Designing a minibinder against PemK

The target was the growth inhibitor PemK from Cyanobacteriota.

Target sequence: MRLGNPVASGDPQRLLAVVVQADRWLAGHPSICCCPITSRLVAAPLFRLSLEPSLANGLPSSSQLMVDKLFTAAQQQVRQVVGVLEGQELAVLERALRQWLELA

Starting binder sequence: GEEEDLEDGRLVLIVEIEFPPEKDKNGKPVKGEPPDYDDPDVDFINYDPEREAEKRKKRLEKILKRIKKNPSMARMKRLFKIMKKQLEELQ

Here is the predicted structure of the unmutated complex.
């Protein structure tokens, strides 16, 4: 049941997400694979990665990246760039994706 | 650490993904398969991006510079259009 998206205000809903699709497939592919970010924190879920605000990631508050909720969207649904994951945050995400998907 | 991140150049983007309203301006259902809006873990945006406009401008400028150096991402014309519009709105 999907209620509460106000059509009259022109307010589609937006969520924060990390693009997990390989760079070489971003320019020519019609869709984009993502993992969503939430500020609705829960204790010890198996495949969420804790993220703290940083200059690089641009997050406004303590957040969790939900590796187990992969989704695809059309490239046209990307409306803003907020920041990046890099360094250790990216390394942890890559390990979590391999574990979630049972890849080597 | 931080200096390795500067030299590595590896990054993945954090973006805002927009989902259409459930019905279009004519009241007809919009086609698509959005994430499950009823999922209590899905958190639609609840921050005010304009409060940190100067920090956002500097961050976007750095990201744009790095994307131009990445051959795969540099071909994403829509990405550049999005970031240019964001920078214009931030002045």
């Amino acid at each position: 049941m999907r209620l509460g998206n106000p059509v009259a205000s022109g307010d589609p809903q937006r969520l924060l997400a990390v693009v997990v699709q390989a760079d070489r497939w971003l320019a020519g592919h019609p869709s984009i694979c993502c993992c969503p970010i939430t500020s609705r924190l829960v204790a010890a879920p198996l495949f969420r990665l804790s993220l703290e605000p940083s200059l690089a990631n641009g997050l406004p508050s303590s957040s969790q990246l939900m590796v187990d909720k992969l989704f695809t969207a059309a490239q046209q649904q990307v409306r803003q760039v907020v920041g990046v994951l890099e360094g250790q945050e990216l390394a942890v995400l890559e390990r979590a994706l391999r574990q979630w998907l049972e890849l080597a | 650490g931080e200096e390795e991140d500067l030299e590595d150049g590896r990054l993945v983007l954090i973006v805002e993904i927009e989902f259409p309203p459930e019905k279009d301006k004519n009241g007809k259902p919009v086609k698509g398969e959005p994430p499950d809006y009823d999922d209590p873990d899905v958190d639609f945006i609840n921050y005010d991006p304009e409060r940190e406009a100067e920090k956002r401008k500097k961050r976007l400028e750095k990201i744009l510079k790095r994307i131009k150096k990445n051959p795969s991402m540099a071909r994403m014309k829509r990405l550049f259009k999005i970031m240019k519009k964001q920078l214009e709105e931030l002045q």

Every structure here, and every judgment of whether a change helped, hurt or preserved binding, was computed rather than measured.

The first mutant combined Pro34Phe and Asp36Gly in a binder loop, and its predicted engagement of the target intensified. Pro34 had made no lasting contact, whereas Phe34 lay against the target's Leu15 and Phe71, natural partners for an aromatic ring. Position 36 had no steady partner before or after. The added hydrophobic contact was the likelier cause, though a flexible glycine may have helped the loop settle. Both substitutions entered the baseline, the best design so far.

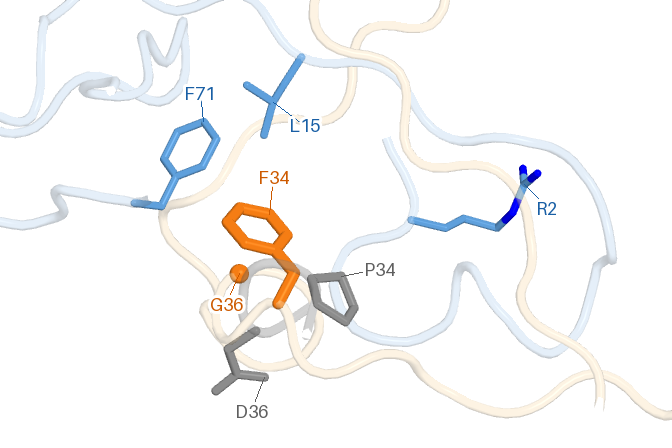
Pro34Phe and Asp36Gly with target Leu15 and Phe71, showing old side chains in gray, new ones in orange and target residues in blue. Throughout, dashed lines are the polar contacts of just the one model drawn; some don't hold up in repeat predictions, and the text doesn't count them.

For the loop substitutions Leu11Tyr and Phe44Met, the computed binding verdict was strongly unfavorable. Tyr11 still touched target Val84, and Met44 still met target Gln13 and Leu15, so their own contacts did not explain the drop. Elsewhere, the binder's Phe34 lost target Phe71. Neither substitution was kept.

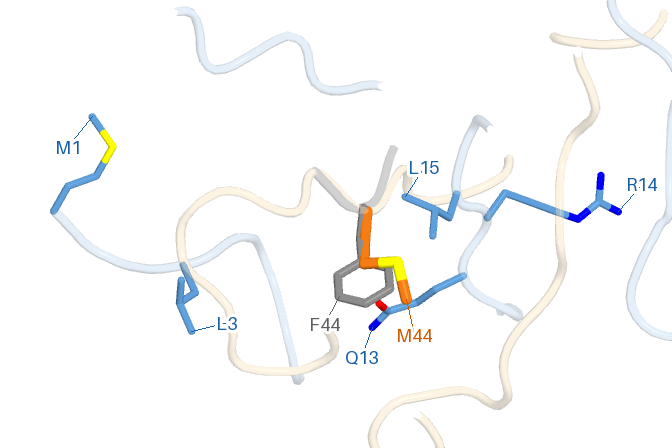
Phe44Met beside target Gln13, Arg14 and Leu15.

Leu13Phe in the binder's strand, with Asp43Ser in a loop, was predicted to be a large regression from the baseline. Phe13 kept its backbone hydrogen bond to target Val19 and added contact with Val84. Ser43 could hydrogen-bond to target Thr38 and Ser39, but gave up the aspartate's packing and salt bridge with Arg40. A small, neutral side chain may have been a poor match for that basic loop. The baseline stood.

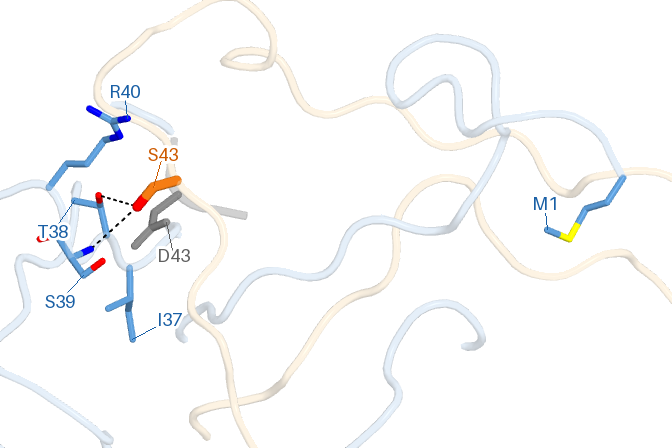
Asp43Ser beside target Thr38, Ser39 and Arg40.

Checked in silico, Arg56Lys in the binder's first helix and Arg78Phe in its second looked like an upgrade. Lys56 preserved a hydrogen bond to target Gln80. Arg78 had bonded to the target backbone at Gln75, Gln76 and Val78, while Phe78 rested against Gln75 and Val78. Nonpolar packing may have suited this spot better than a charge, though neither substitution was tested alone. The binder's Glu16 also gained a salt bridge to target Arg79. This mutant became the baseline.

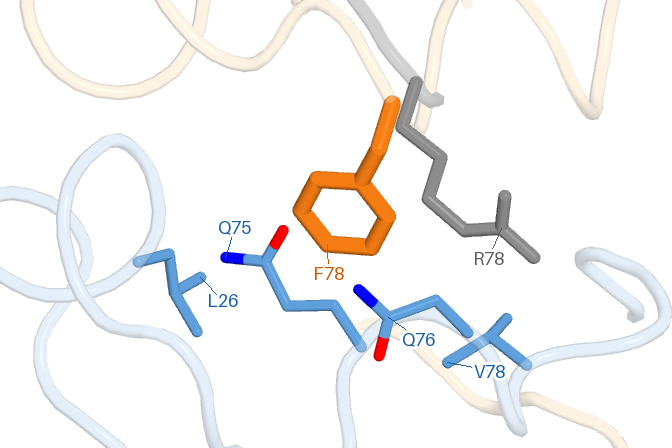
Arg78Phe with target Leu26, Gln75, Gln76 and Val78.

With Ile17Val and Phe19Leu in the strand, modelled engagement of the target waned. Ile17 had touched the target's Leu15, Phe71, Ala73 and Val78, and Phe19 had shared the first two. Both replacements kept their backbone hydrogen bonds, but Val17 leaned only on Gln77 and Leu19 only on Leu15. The smaller side chains probably left this hydrophobic patch underfilled, and they were dropped.

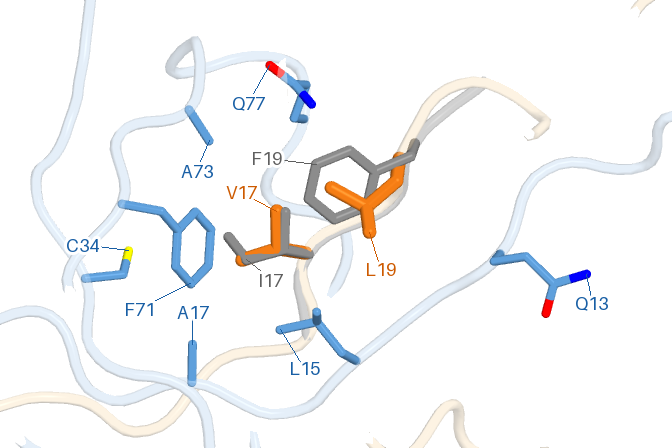
Ile17Val and Phe19Leu with target Leu15, Phe71, Ala73 and Gln77.

For Leu13Phe paired with Leu79Phe in the second helix, the predicted verdict was neutral. Phe13 added contacts with target Val81 and Val84. Leu79 had only grazed Val81, while Phe79 reached target Val19 and Leu26. The extra hydrophobic contact brought no clear benefit, perhaps because other contacts slipped, including the one between binder Ile17 and target Ala73. The baseline was unchanged.

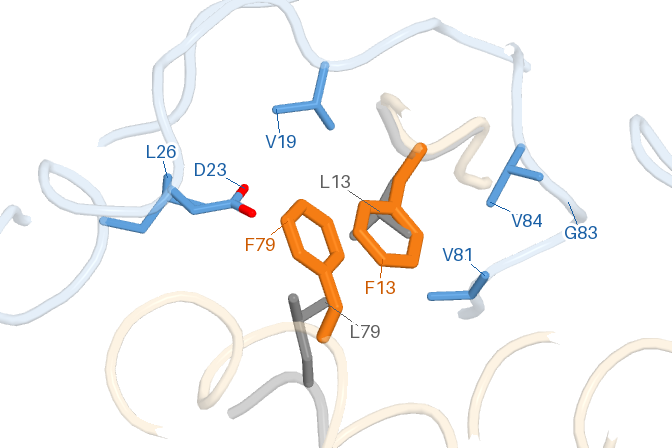
Leu13Phe and Leu79Phe with target Val19, Leu26, Val81 and Val84.

Glu18Met in the strand and Gln86Leu in the second helix registered as a large computed regression. Met18 retained the glutamate's contacts, but offered no negative charge to the target's Arg14 and Arg79. Gln86 had hydrogen-bonded to target Gln80 and the Val81 backbone, which a leucine side chain cannot do, and Leu86 found no stable partner. Either loss of polar chemistry could have mattered, and the pair was discarded.

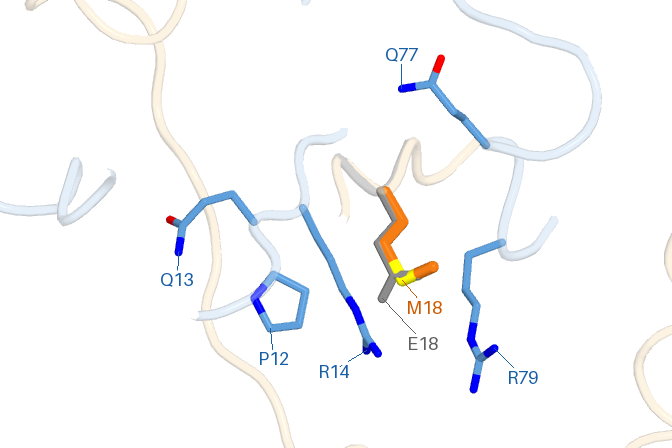
Glu18Met with target Pro12, Arg14, Gln77 and Arg79.

Once modelled, Leu11Tyr with Glu18Gln looked like a severe downgrade. Tyr11 again kept the contact with target Val84. Gln18 held its backbone bonds to target Gln77 but no longer touched Arg14. Both mutants that neutralized position 18 had fared badly, suggesting that an acid suited the nearby arginines. However, Tyr11 had also appeared in an earlier steep decline, so the blame could not be assigned. The baseline remained.

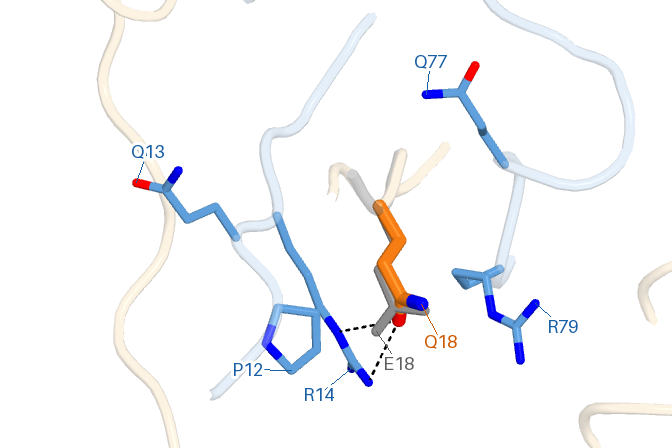
Glu18Gln with target Pro12, Arg14, Gln77 and Arg79.

Predicted engagement by the mutant carrying Glu16Gln in the strand and Asp43Glu in a loop persisted essentially unchanged. Gln16 lost the salt bridges to target Arg14 and Arg79 but kept its hydrogen bonds. The binder's Glu18 picked up a bridge to Arg14, possibly compensating. Glu43 stayed against target Thr38, Ser39 and Arg40, though without the aspartate's salt bridge. Those particular bridges therefore seemed dispensable here, but the mutant was not adopted.

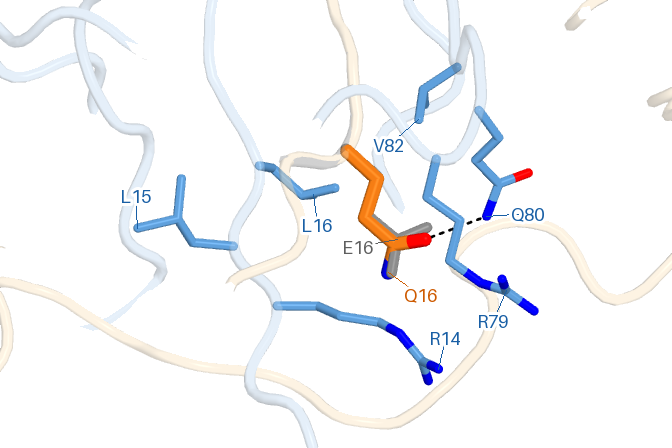
Glu16Gln with target Arg14, Leu16, Arg79 and Gln80.

On Arg10Tyr in a loop and Leu60Asn in the first helix, the computed verdict was heavily unfavorable. Tyr10 stayed beside target Leu90 but could not replace the arginine's salt bridge to Glu94. Asn60 exchanged the leucine's hydrophobic contact with target Val81 for a hydrogen bond to Gln80. That bond was probably poor compensation for losing both a charge pair and nonpolar packing. Neither substitution was carried forward.

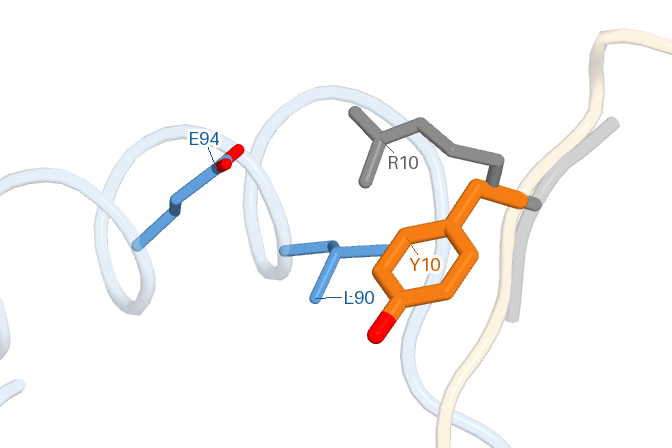
Arg10Tyr with target Leu90 and Glu94.

Phe19Met in the strand and Asp43Phe in a loop marked a predicted step back from the baseline. Met19 kept target Leu15 but lost Phe71, just as Leu19 had. Phe43 left the target's Thr38, Ser39 and Arg40 for Gln13 and Leu15, forfeiting the aspartate's hydrogen bonds and salt bridge. The result was consistent with a preference for a ring at 19, an acid at 43, or both. The pair was set aside.

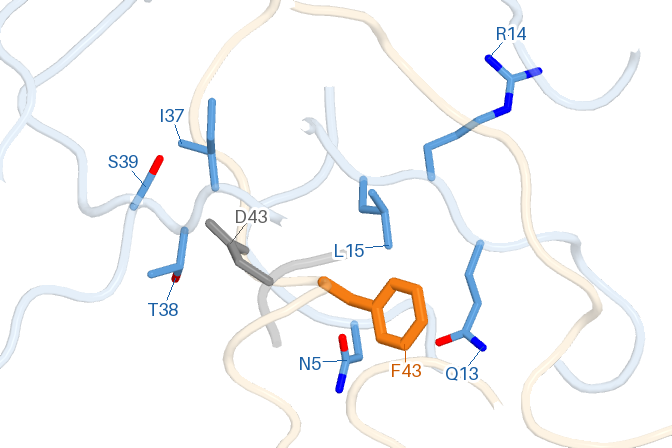
Asp43Phe with target Gln13, Leu15, Thr38 and Ser39.

Assessed computationally, Ile63Trp in the first helix and Ser72Tyr in a loop looked like a major downgrade. Ile63 had sat against target Gly83 and Val84, whereas Trp63 lost Val84 and spread over Ala56, Val82 and Gly83. Tyr72 kept target Asp23 but lost Arg24. The bulky rings may have disturbed the wider fit, since binder Ile17 also parted from target Leu15 and Val78. The baseline held.

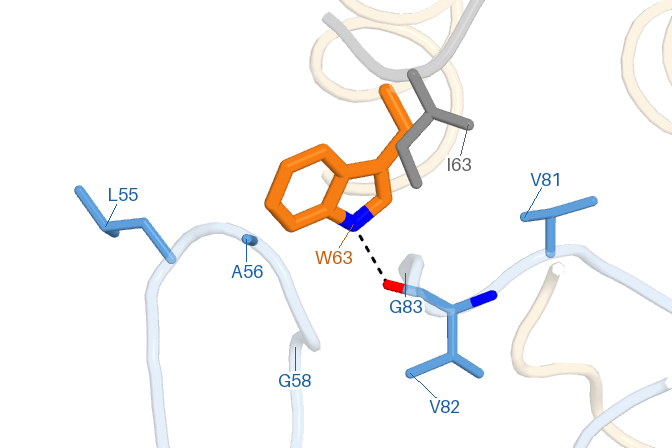
Ile63Trp with target Ala56, Val82 and Gly83, the old binder laid onto the new pose.

With Val12Thr in the strand and the reversion Phe78Arg, predicted engagement weakened. Threonine resembles valine in shape, but it brought a hydroxyl among the target's Val18, Leu85 and Leu90, and the Val18 contact disappeared. Arg78 formed a salt bridge to target Asp23 in place of the ring's contacts with Gln75 and Val78. Either site may have preferred its nonpolar residue, and Val12 and Phe78 stayed.

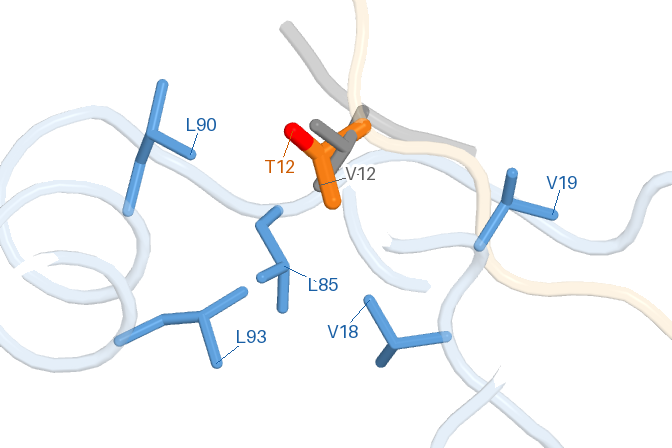
Val12Thr with target Val18, Leu85 and Leu90.

For the loop substitutions Tyr37Val and Ile45Tyr, the modelled verdict was unfavorable. Tyr37 had rested on target Gln13, which the shorter valine scarcely reached. Tyr45 kept its backbone bond to target Arg14 and its contact with Leu16, but traded packing against Arg14 for contact and a hydrogen bond with Ser39. The new interactions apparently did not cover the losses, and the mutant was dropped.

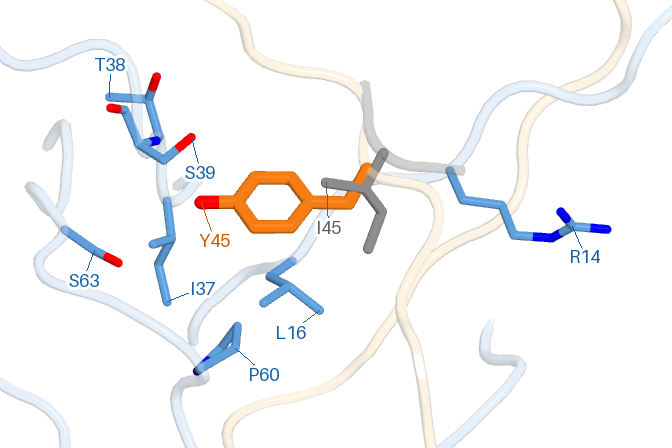
Ile45Tyr with target Arg14, Leu16 and Ser39.

Leu13Gln in the strand and Phe44Tyr in a loop amounted to a large predicted regression. Binder Gln13 kept the backbone bond to target Val19 and added packing there, while Tyr44 kept the target's own Gln13 but lost Leu15. Both substitutions put polar groups near hydrophobic target side chains, where shedding water may have been costly. Neither was retained.

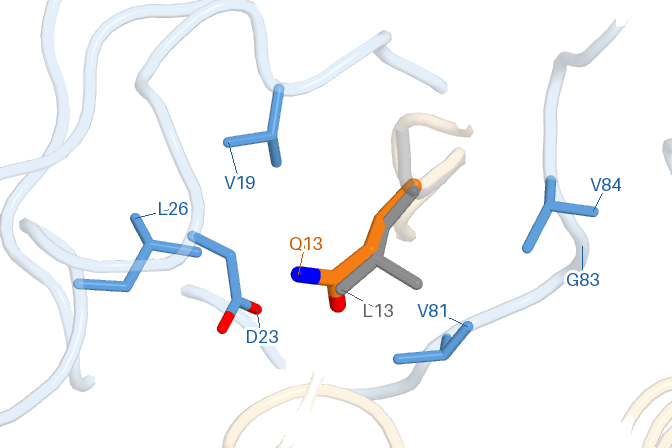
Leu13Gln with target Val19, Val81 and Val84.

In silico, Pro29Phe in a loop with Lys56Glu in the first helix looked like a steep downgrade. Phe29 added target Ala8 to the proline's contacts with Ser9 and Gly10. Glu56 lost the hydrogen bond to target Gln80 that both arginine and lysine had made. Reversing that charge or giving up proline's rigidity could have been responsible, and binder Phe19 also lost target Phe71. The baseline was kept.

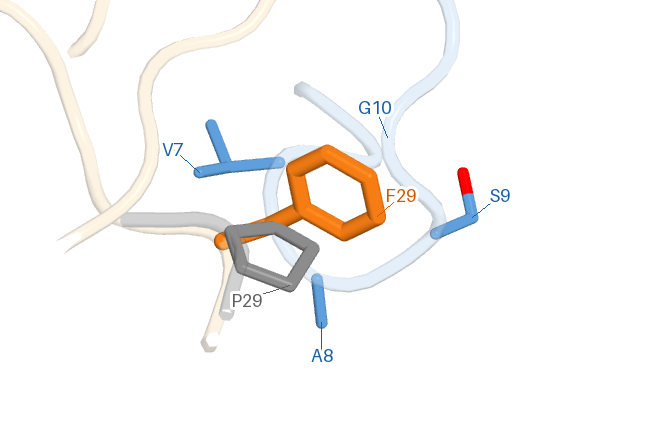
Pro29Phe with target Ala8, Ser9 and Gly10.

The best design overall was the fourth mutant, carrying Pro34Phe, Asp36Gly, Arg56Lys and Arg78Phe. It was predicted to bind better than the starting design, and its interface was modelled with confidence.

Final binder sequence: GEEEDLEDGRLVLIVEIEFPPEKDKNGKPVKGEFPGYDDPDVDFINYDPEREAEKKKKRLEKILKRIKKNPSMARMKFLFKIMKKQLEELQ

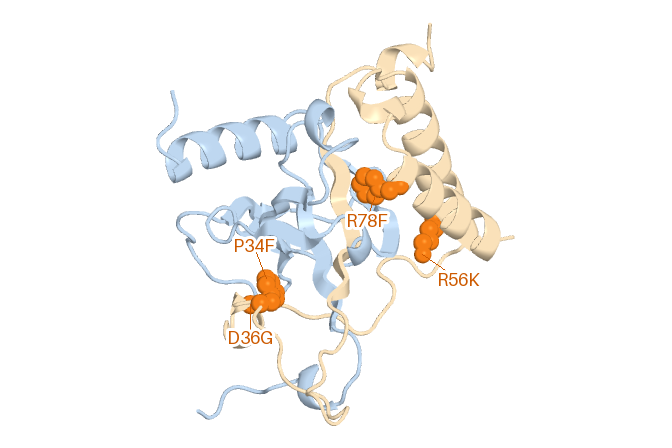
The final complex, with the target in pale blue, the binder in pale orange and side chains that differ from the start as orange spheres.

The predictions favored a binder built around a strand, residues 12 to 19, whose backbone hydrogen-bonded to the target along both edges. Its Val12, Ile14 and Val15 supplied nonpolar contacts, while full-sized Ile17 and aromatic Phe19 joined the loop residue Phe34 over the target's Leu15 and Phe71. Hydrophobic side chains also appeared to suit binder positions 13, 44, 60 and 78. Around them, the favored pattern was an acid at 18 near target Arg14 and Arg79, an acid at 43 near target Arg40, Arg10 opposite target Glu94, and hydrogen-bond donors at 56 and 86 for target Gln80. The binder's Asp39 and Asp41 also paired with target Lys69, though they were never varied.

The predictions disfavored mutants that shrank binder residues 17 and 19, removed the acid at 18 or 43, made hydrophobic sites polar, or placed tyrosine at 11, glutamate at 56 or large rings at 63 and 72. Because the substitutions came in pairs, each single-position preference remained an inference. Both predicted gains included a phenylalanine that found nonpolar target surface while the strand's existing packing stayed in place.